Q: How can a nanobody grip a site where a helix lies beside a strand, mixing greasy side chains that favor burial with polar groups that need water or a partner? The target is 4-hydroxybenzoyl-CoA thioesterase from Aromatoleum.

Target sequence: MPRIKVELPERFSFAIEIPVQALHINGAGHVDNAQMVVLISGAREAFFVGLGYNQNNVEGLGTVITDAAFQYMSEAFEGETLVFRLAANDFNRYGGDIVCRVSERESGREVARAKLGFVFFDYTTRKVAPIPPRFLERVAAA

Starting nanobody: QVQLQESGGGLVQPGGSLRLSCAASGTLSKDQKLGWYRQAPGKERELVASILTEFIFLYAESVEGRFTISRDNVKNTLYLQMNSLKPEDTAMYYCRDLDTDSWGQGTQVTVSS

Co-folded model of the target and the binder:
């Protein structure tokens, strides 16, 4: 299997800072890789909230994660603050990807990257639904 | 359904401070997603600040560094501390439960000399 590489977009439209807490730390003294996934999921939720939605209601549709790739670039430690930069790209008829770059605020050290594929889902029909045009407009304006 | 009631609005001079409160009618869970929104005349309602988890806070760029969102789980109350207020902060401020999409009635903040 080839090594996973997450390519970054030229710009990010959203950023959020999250302080590292003791609960994020594993027995080796740094942020656990599973806890990094939890933190990135929270940043993704914040991305939709920042657009005026929530991830379960975007123009009446939900969002469903279809795939995810993670790269762990360096360690992060309790007392540090991480900056999560996000962009949505690679749109298709039914969704797209959310790319996240995680860095340490003070040093700029790159900590992690993620690419999260998603589709829009209509819970009333129980089917994947086309990407709402209003969502694309708000993403473009960010 | 949770009922939300805002208070603490009023008239304040530029540079002043206010603290808004949002009381919930029922018990708010620790994981409940809550936020403050505002609407100026002729404008759409916009996000001011939200708490998505115990550790994840989101602020509009225009208020970052000046406003602080917090909650008191014992009192089931959400707060917005507003410092260094500007005339541009004049709006009706609303509390929102993002999980149930419930809104309060709003409290008016007016920043004027």
């Amino acid at each position: 299997m080839p090594r996973i590489k997450v390519e970054l977009p030229e710009r990010f439209s959203f950023a959020i800072e999250i302080p590292v807490q003791a609960l994020h730390i594993n027995g080796a003294g740094h942020v656990d890789n599973a806890q990094m996934v939890v933190l990135i999921s929270g940043a993704r939720e914040a991305f939709f909230v920042g657009l005026g939605y929530n991830q379960n209601n975007v123009e009446g549709l939900g969002t469903v994660i279809t795939d995810a790739a993670f790269q762990y670039m360096s360690e992060a430690f309790e007392g540090e603050t991480l900056v999560f930069r996000l962009a949505a790209n690679d749109f298709n008829r039914y969704g797209g990807d959310i790319v996240c770059r995680v860095s340490e605020r003070e040093s700029g050290r790159e900590v992690a990257r993620a690419k999260l594929g998603f589709v829009f889902f209509d819970y009333t029909t129980r089917k994947v639904a086309p990407i709402p045009p209003r969502f694309l407009e708000r993403v473009a304006a960010a | 359904q949770v009922q939300l009631q805002e208070s603490g609005g009023g008239l304040v001079q530029p540079g002043g401070s206010l603290r808004l409160s949002c009381a919930a009618s029922g018990t708010l869970s620790k994981d409940q997603k809550l936020g403050w929104y505002r609407q100026a005349p002729g404008k759409e309602r916009e996000l001011v600040a939200s708490i998505l988890t115990e550790f994840i806070f989101l602020y509009a760029e225009s208020v970052e560094g000046r406003f602080t969102i917090s909650r008191d789980n014992v009192k089931n109350t959400l707060y917005l501390q507003m410092n260094s207020l500007k005339p541009e902060d004049t709006a009706m401020y609303y509390c929102r439960d993002l999980d149930t999409d419930s809104w309060g009635q709003g409290t008016q903040v007016t920043v004027s000399s």

A: All structures and binding outcomes here are computational predictions, not experimental measurements. The starting binder relies on CDR2, whose Leu52, Ile56 and Leu58 cover a largely nonpolar patch, while its Lys33 and Glu44 form salt bridges with target Glu45 and Arg134.

Q: What does p.Ser50Ala/p.Asp101Leu do? Binder Ser50 grazes target Val49, and Asp101 in CDR3 has no stable partner.

A: This design ranks far higher and becomes the reference, the base for subsequent replacements. Ala50 still only grazes, but Leu101 lies against target Tyr53, Asn54 and Asn57. Binder Arg96 gains a hydrogen bond to the backbone of target Gly52, while binder Leu98 leaves Val49. The leucine's packing may help, though the pairing prevents assigning credit.

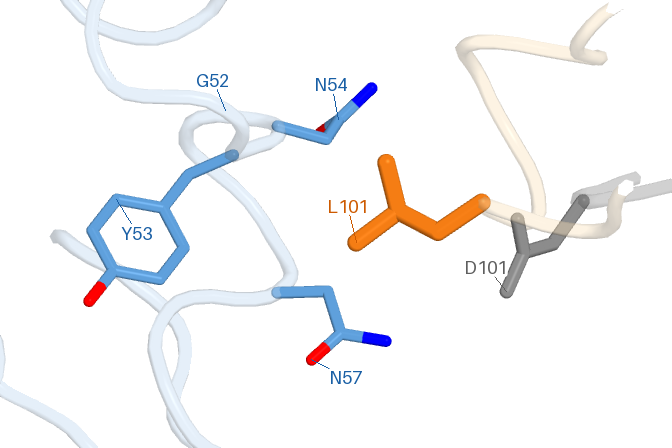
The p.Asp101Leu replacement, old side chain gray and new orange, with target Gly52, Tyr53, Asn54 and Asn57 in blue. Dashes in these pictures mark polar contacts in a single prediction; the text counts only contacts that most of the models share.

Q: And p.Ala50Val/p.Phe57Lys, where the old residues just brush target Val49 and Ile16, respectively?

A: It ranks lower, so the reference stays. Val50 presses on Val49 and Lys57 hardly meets Ile16, while the binder loses Arg96's hydrogen bond and Leu101's contact with target Asn54. Either replacement could be responsible.

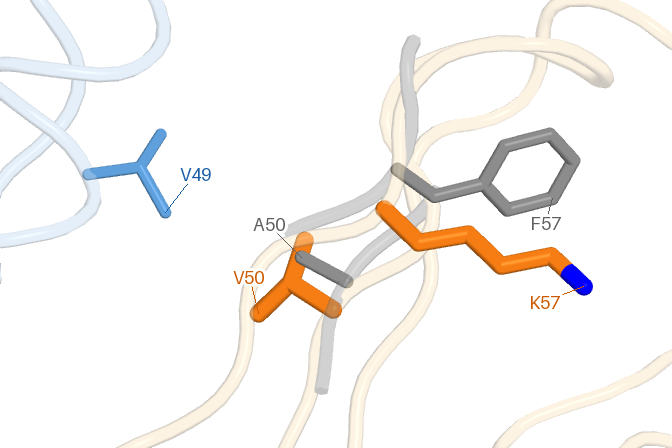
The p.Ala50Val/p.Phe57Lys replacements with target Val49.

Q: Binder Ile56 rests on target Ile18 and Gly42. How does p.Ile56Met fare?

A: It is predicted to bind more tightly and is carried forward. Met56 keeps both contacts and adds target Ile16, probably because its longer, unbranched chain reaches farther between strand and helix. Binder Phe55 picks up target Pro19, and binder Lys33 loses its packing against Glu45.

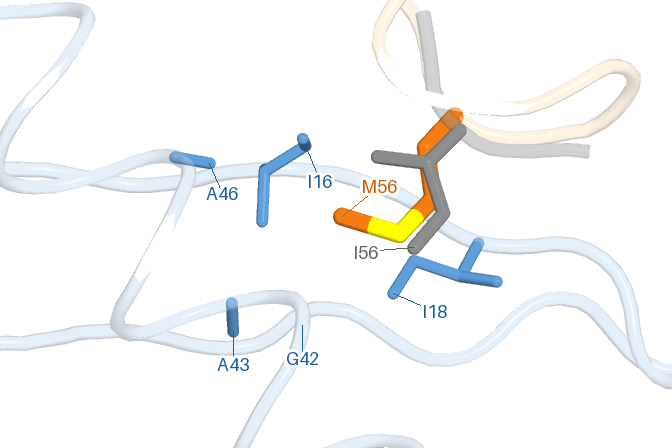
The p.Ile56Met replacement among target Ile16, Ile18, Gly42, Ala43 and Ala46.

Q: With binder Met56 touching target Ile16, Ile18 and Gly42, what about p.Met56Gln?

A: Predicted binding is weaker, and methionine stays. Gln56 retains only Ile18. Its length is similar, but its amide likely suits this greasy spot poorly.

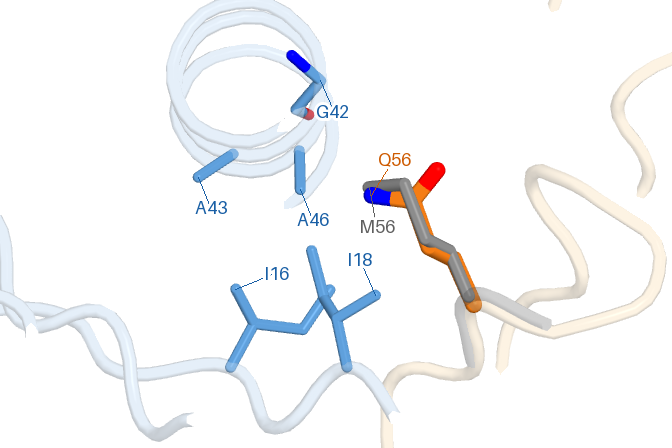
The p.Met56Gln replacement near target Ile16, Ile18 and Gly42.

Q: Binder Arg96 hydrogen-bonds to the backbone of target Gly52. What follows from p.Arg96Thr?

A: The design ranks lower than the reference. Thr96 makes no lasting contact, presumably being too short. Binder Lys33 and Leu47 gain packing, but Leu101 loses target Asn54, and binder Asp99 approaches target Glu45, a potentially repulsive pairing.

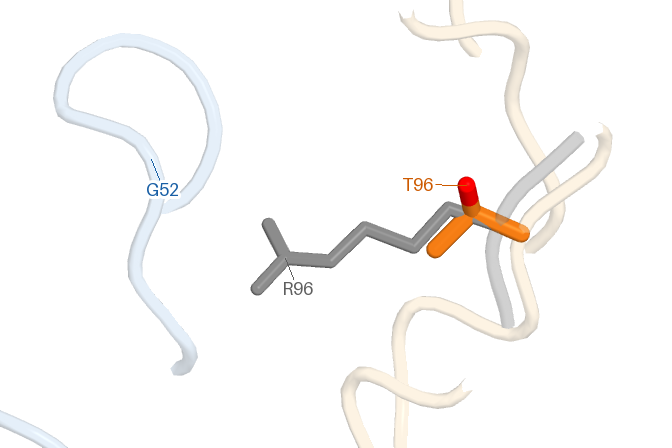
The p.Arg96Thr replacement with target Gly52.

Q: What about p.Met56Leu/p.Leu101Asp? Met56 contacts target Ile16, Ile18 and Gly42, and Leu101 contacts target Asn54 and Asn57.

A: That ranks far lower and is set aside. The binder cannot be placed reliably, so there are no contacts to explain the drop or apportion it between the replacements.

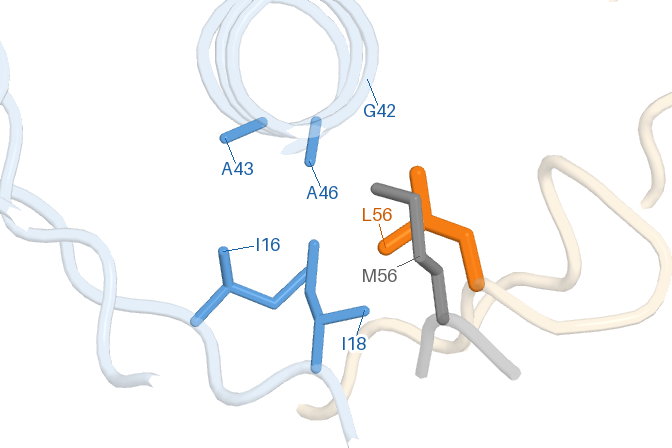
The p.Met56Leu replacement with target Ile16, Ile18 and Gly42.

Q: Binder Leu58 spans target Phe14, Ile16 and Val49. How does p.Leu58Val compare?

A: It is predicted to bind more weakly than the reference. Val58 touches only target Ala46, suggesting it is too short to bridge strand and helix. The binder's Arg96 hydrogen bond also goes, although its Lys33 and Leu47 gain packing.

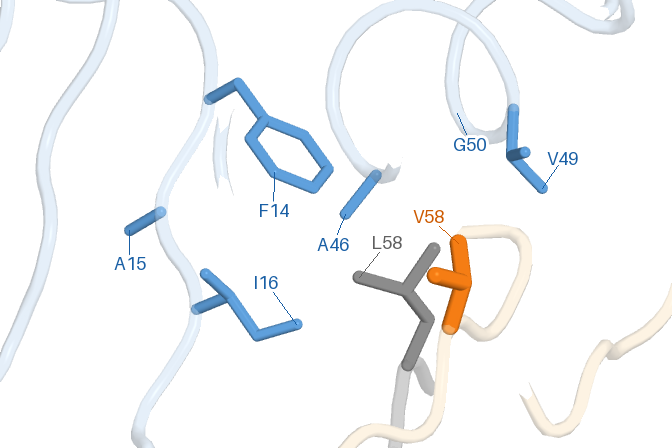
The p.Leu58Val replacement facing target Phe14, Ile16, Ala46 and Val49.

Q: And p.Leu58Trp, starting from those same leucine contacts?

A: This ranks lower too, leaving leucine in place. Trp58 holds target Phe14 and Ile16 but not Val49, which binder Leu47 now meets, and binder Phe55 loses target Pro19. The patch seems to reward shape over sheer hydrophobic bulk.

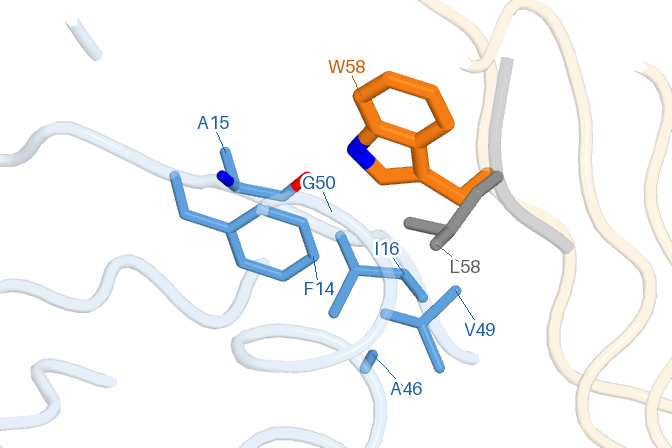
The p.Leu58Trp replacement beside target Phe14, Ile16 and Val49.

Q: Binder Ala50 only skims target Val49. What happens when p.Ala50Ser restores the starting residue?

A: The design ranks higher and takes over as the reference. Ser50 has no persistent contact, but the binder shifts. Its Phe57 lies against target Glu17 and forms a backbone hydrogen bond with it, and its Leu47 meets target Phe14. The binder gives up Lys33's salt bridge, Arg96's hydrogen bond and Phe55's contact with Pro19. The benefit may be indirect, through better pairing with the target strand.

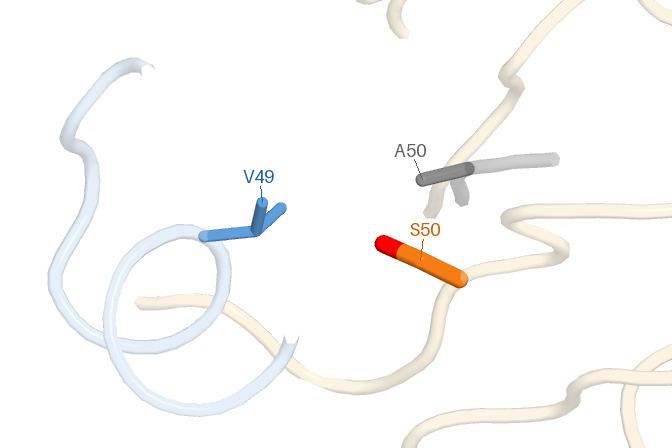
The p.Ala50Ser replacement with target Val49.

Q: In this arrangement, binder Met56 still sits on target Ile16, Ile18 and Gly42. What does p.Met56Lys give?

A: It ranks far lower, and the reference stands. No dependable binding arrangement emerges. A plausible reason is the cost of burying a charge among nonpolar side chains.

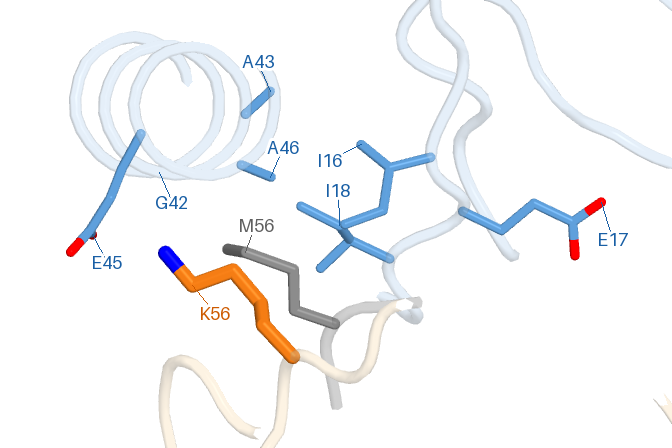
The p.Met56Lys replacement with target Ile16, Ile18, Gly42 and Glu45.

Q: Binder Leu52 now leans on target Ala46. How about p.Leu52Gln?

A: Tighter binding is predicted, making this the reference. Gln52 contacts target Val49 instead, and binder Leu47 leaves target Phe14. The contacts do not clearly explain the gain, though glutamine may pack with its stem while keeping its amide in water.

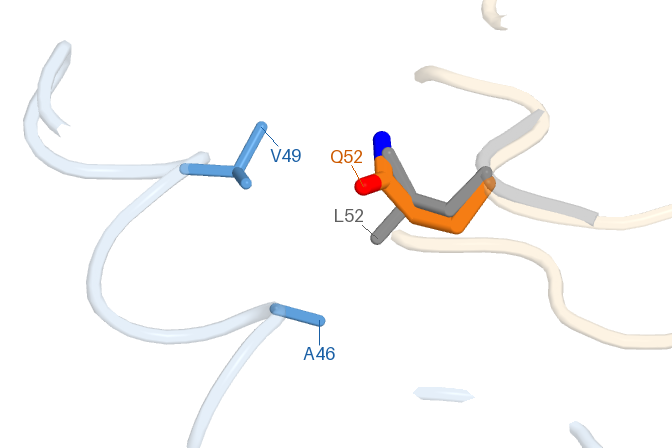
The p.Leu52Gln replacement beside target Ala46 and Val49.

Q: What of p.Met56Gln/p.Tyr59Phe? Met56 has its usual partners, while Tyr59 rests on target Glu17 and pairs backbone to backbone with target Ala15.

A: The pair ranks lower and is not kept. Phe59 preserves the tyrosine's contacts, whereas Gln56 again holds only target Ile18. Binder Gln52, Phe55 and Phe57 lose packing, while Leu47 regains some. The earlier glutamine design casts suspicion on position 56, but the effect of Phe59 is not isolated.

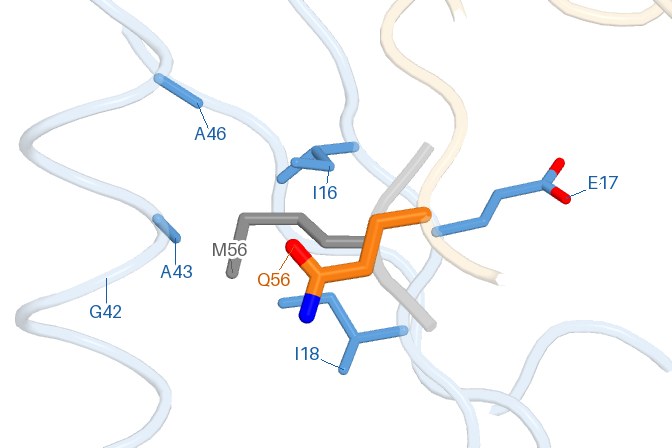
The p.Met56Gln replacement among target Ile16, Glu17, Ile18 and Gly42.

Q: And p.Met56Ile, returning the starting residue to where methionine meets target Ile16, Ile18 and Gly42?

A: It is predicted to bind more weakly, so Met56 remains. Ile56 reaches only Ile18, and binder Phe57 loses a contact with target Pro19. Methionine's reach appears to matter in the shifted arrangement too.

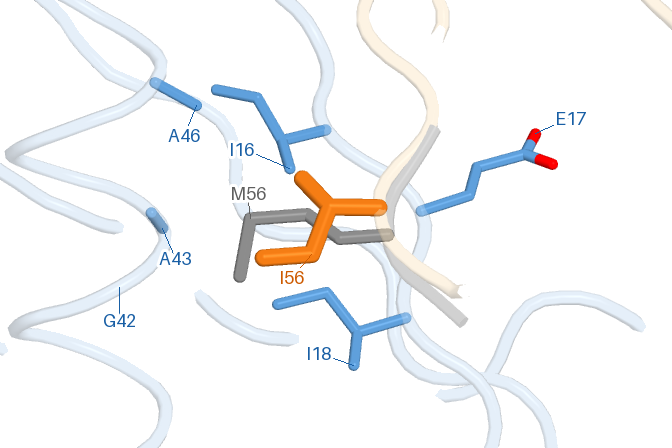
The p.Met56Ile replacement near target Ile16, Ile18 and Gly42.

Q: Binder Gln52 lies against target Val49. What does p.Gln52Phe do?

A: The design ranks far lower than the reference. Phe52 covers target Ala46 and Val49, but binder Leu58 loses Val49. The ring may crowd out a more useful neighbor.

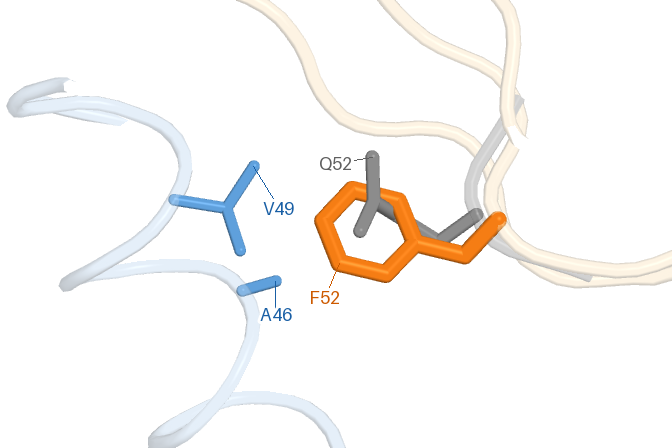
The p.Gln52Phe replacement with target Ala46 and Val49.

Q: How does p.Gln52Ser fare at that same contact with target Val49?

A: It also ranks far lower, and glutamine stays. The binder's placement is too uncertain to read contacts from, though serine may simply be too short to reach the helix.

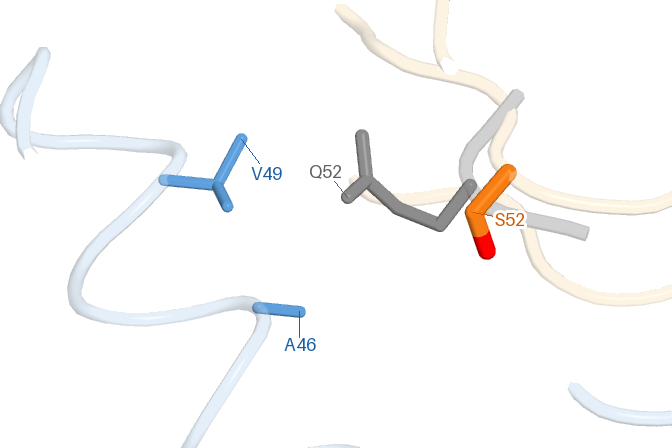
The p.Gln52Ser replacement near target Ala46 and Val49.

Q: Which design is best overall?

A: The one carrying p.Leu52Gln/p.Ile56Met/p.Asp101Leu, which ranks far higher than the start and has a confidently predicted interface.

Its sequence: QVQLQESGGGLVQPGGSLRLSCAASGTLSKDQKLGWYRQAPGKERELVASIQTEFMFLYAESVEGRFTISRDNVKNTLYLQMNSLKPEDTAMYYCRDLDTLSWGQGTQVTVSS

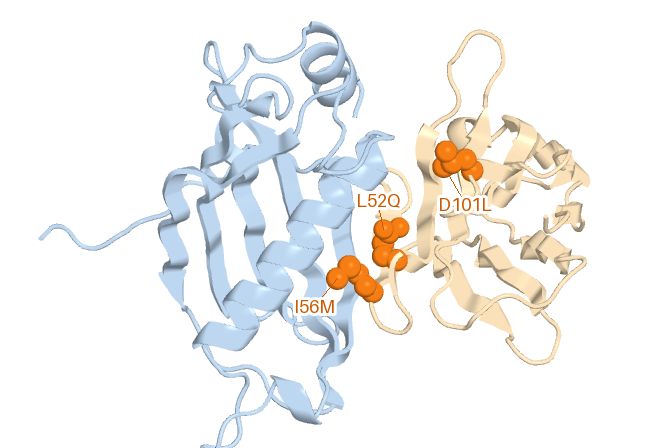
The whole final complex, target pale blue and binder pale orange, with side chains that differ from the start as orange spheres.

Q: What does this target want from a binder?

A: The predictions favor well-fitted nonpolar packing beside a run of backbone hydrogen bonds. Binder Met56 covers target Ile16, Ile18 and Gly42, and binder Leu58 covers target Phe14, Ile16, Ala46 and Val49. Binder Gln52 and Phe55 add target Val49 and Gln21. Along the strand, binder Phe57, Tyr59 and Glu61 pair with the backbones of target Glu17, Ala15 and Ser13. Binder Glu61 and Glu64 also form salt bridges with target Arg11 and Arg85, although no replacement tests these.

On the binder, the predicted preferences are a long, flexible, nonpolar side chain at 56, leucine's size at 58, glutamine at 52 and serine at 50. Arg96 and Leu101 belong to the favored design, but neither shows a steady contact in the final model, and Leu101 is never varied alone. The predictions argue against polarity, charge or isoleucine's branching at 56, and against making 52 or 58 either smaller or bulky and aromatic.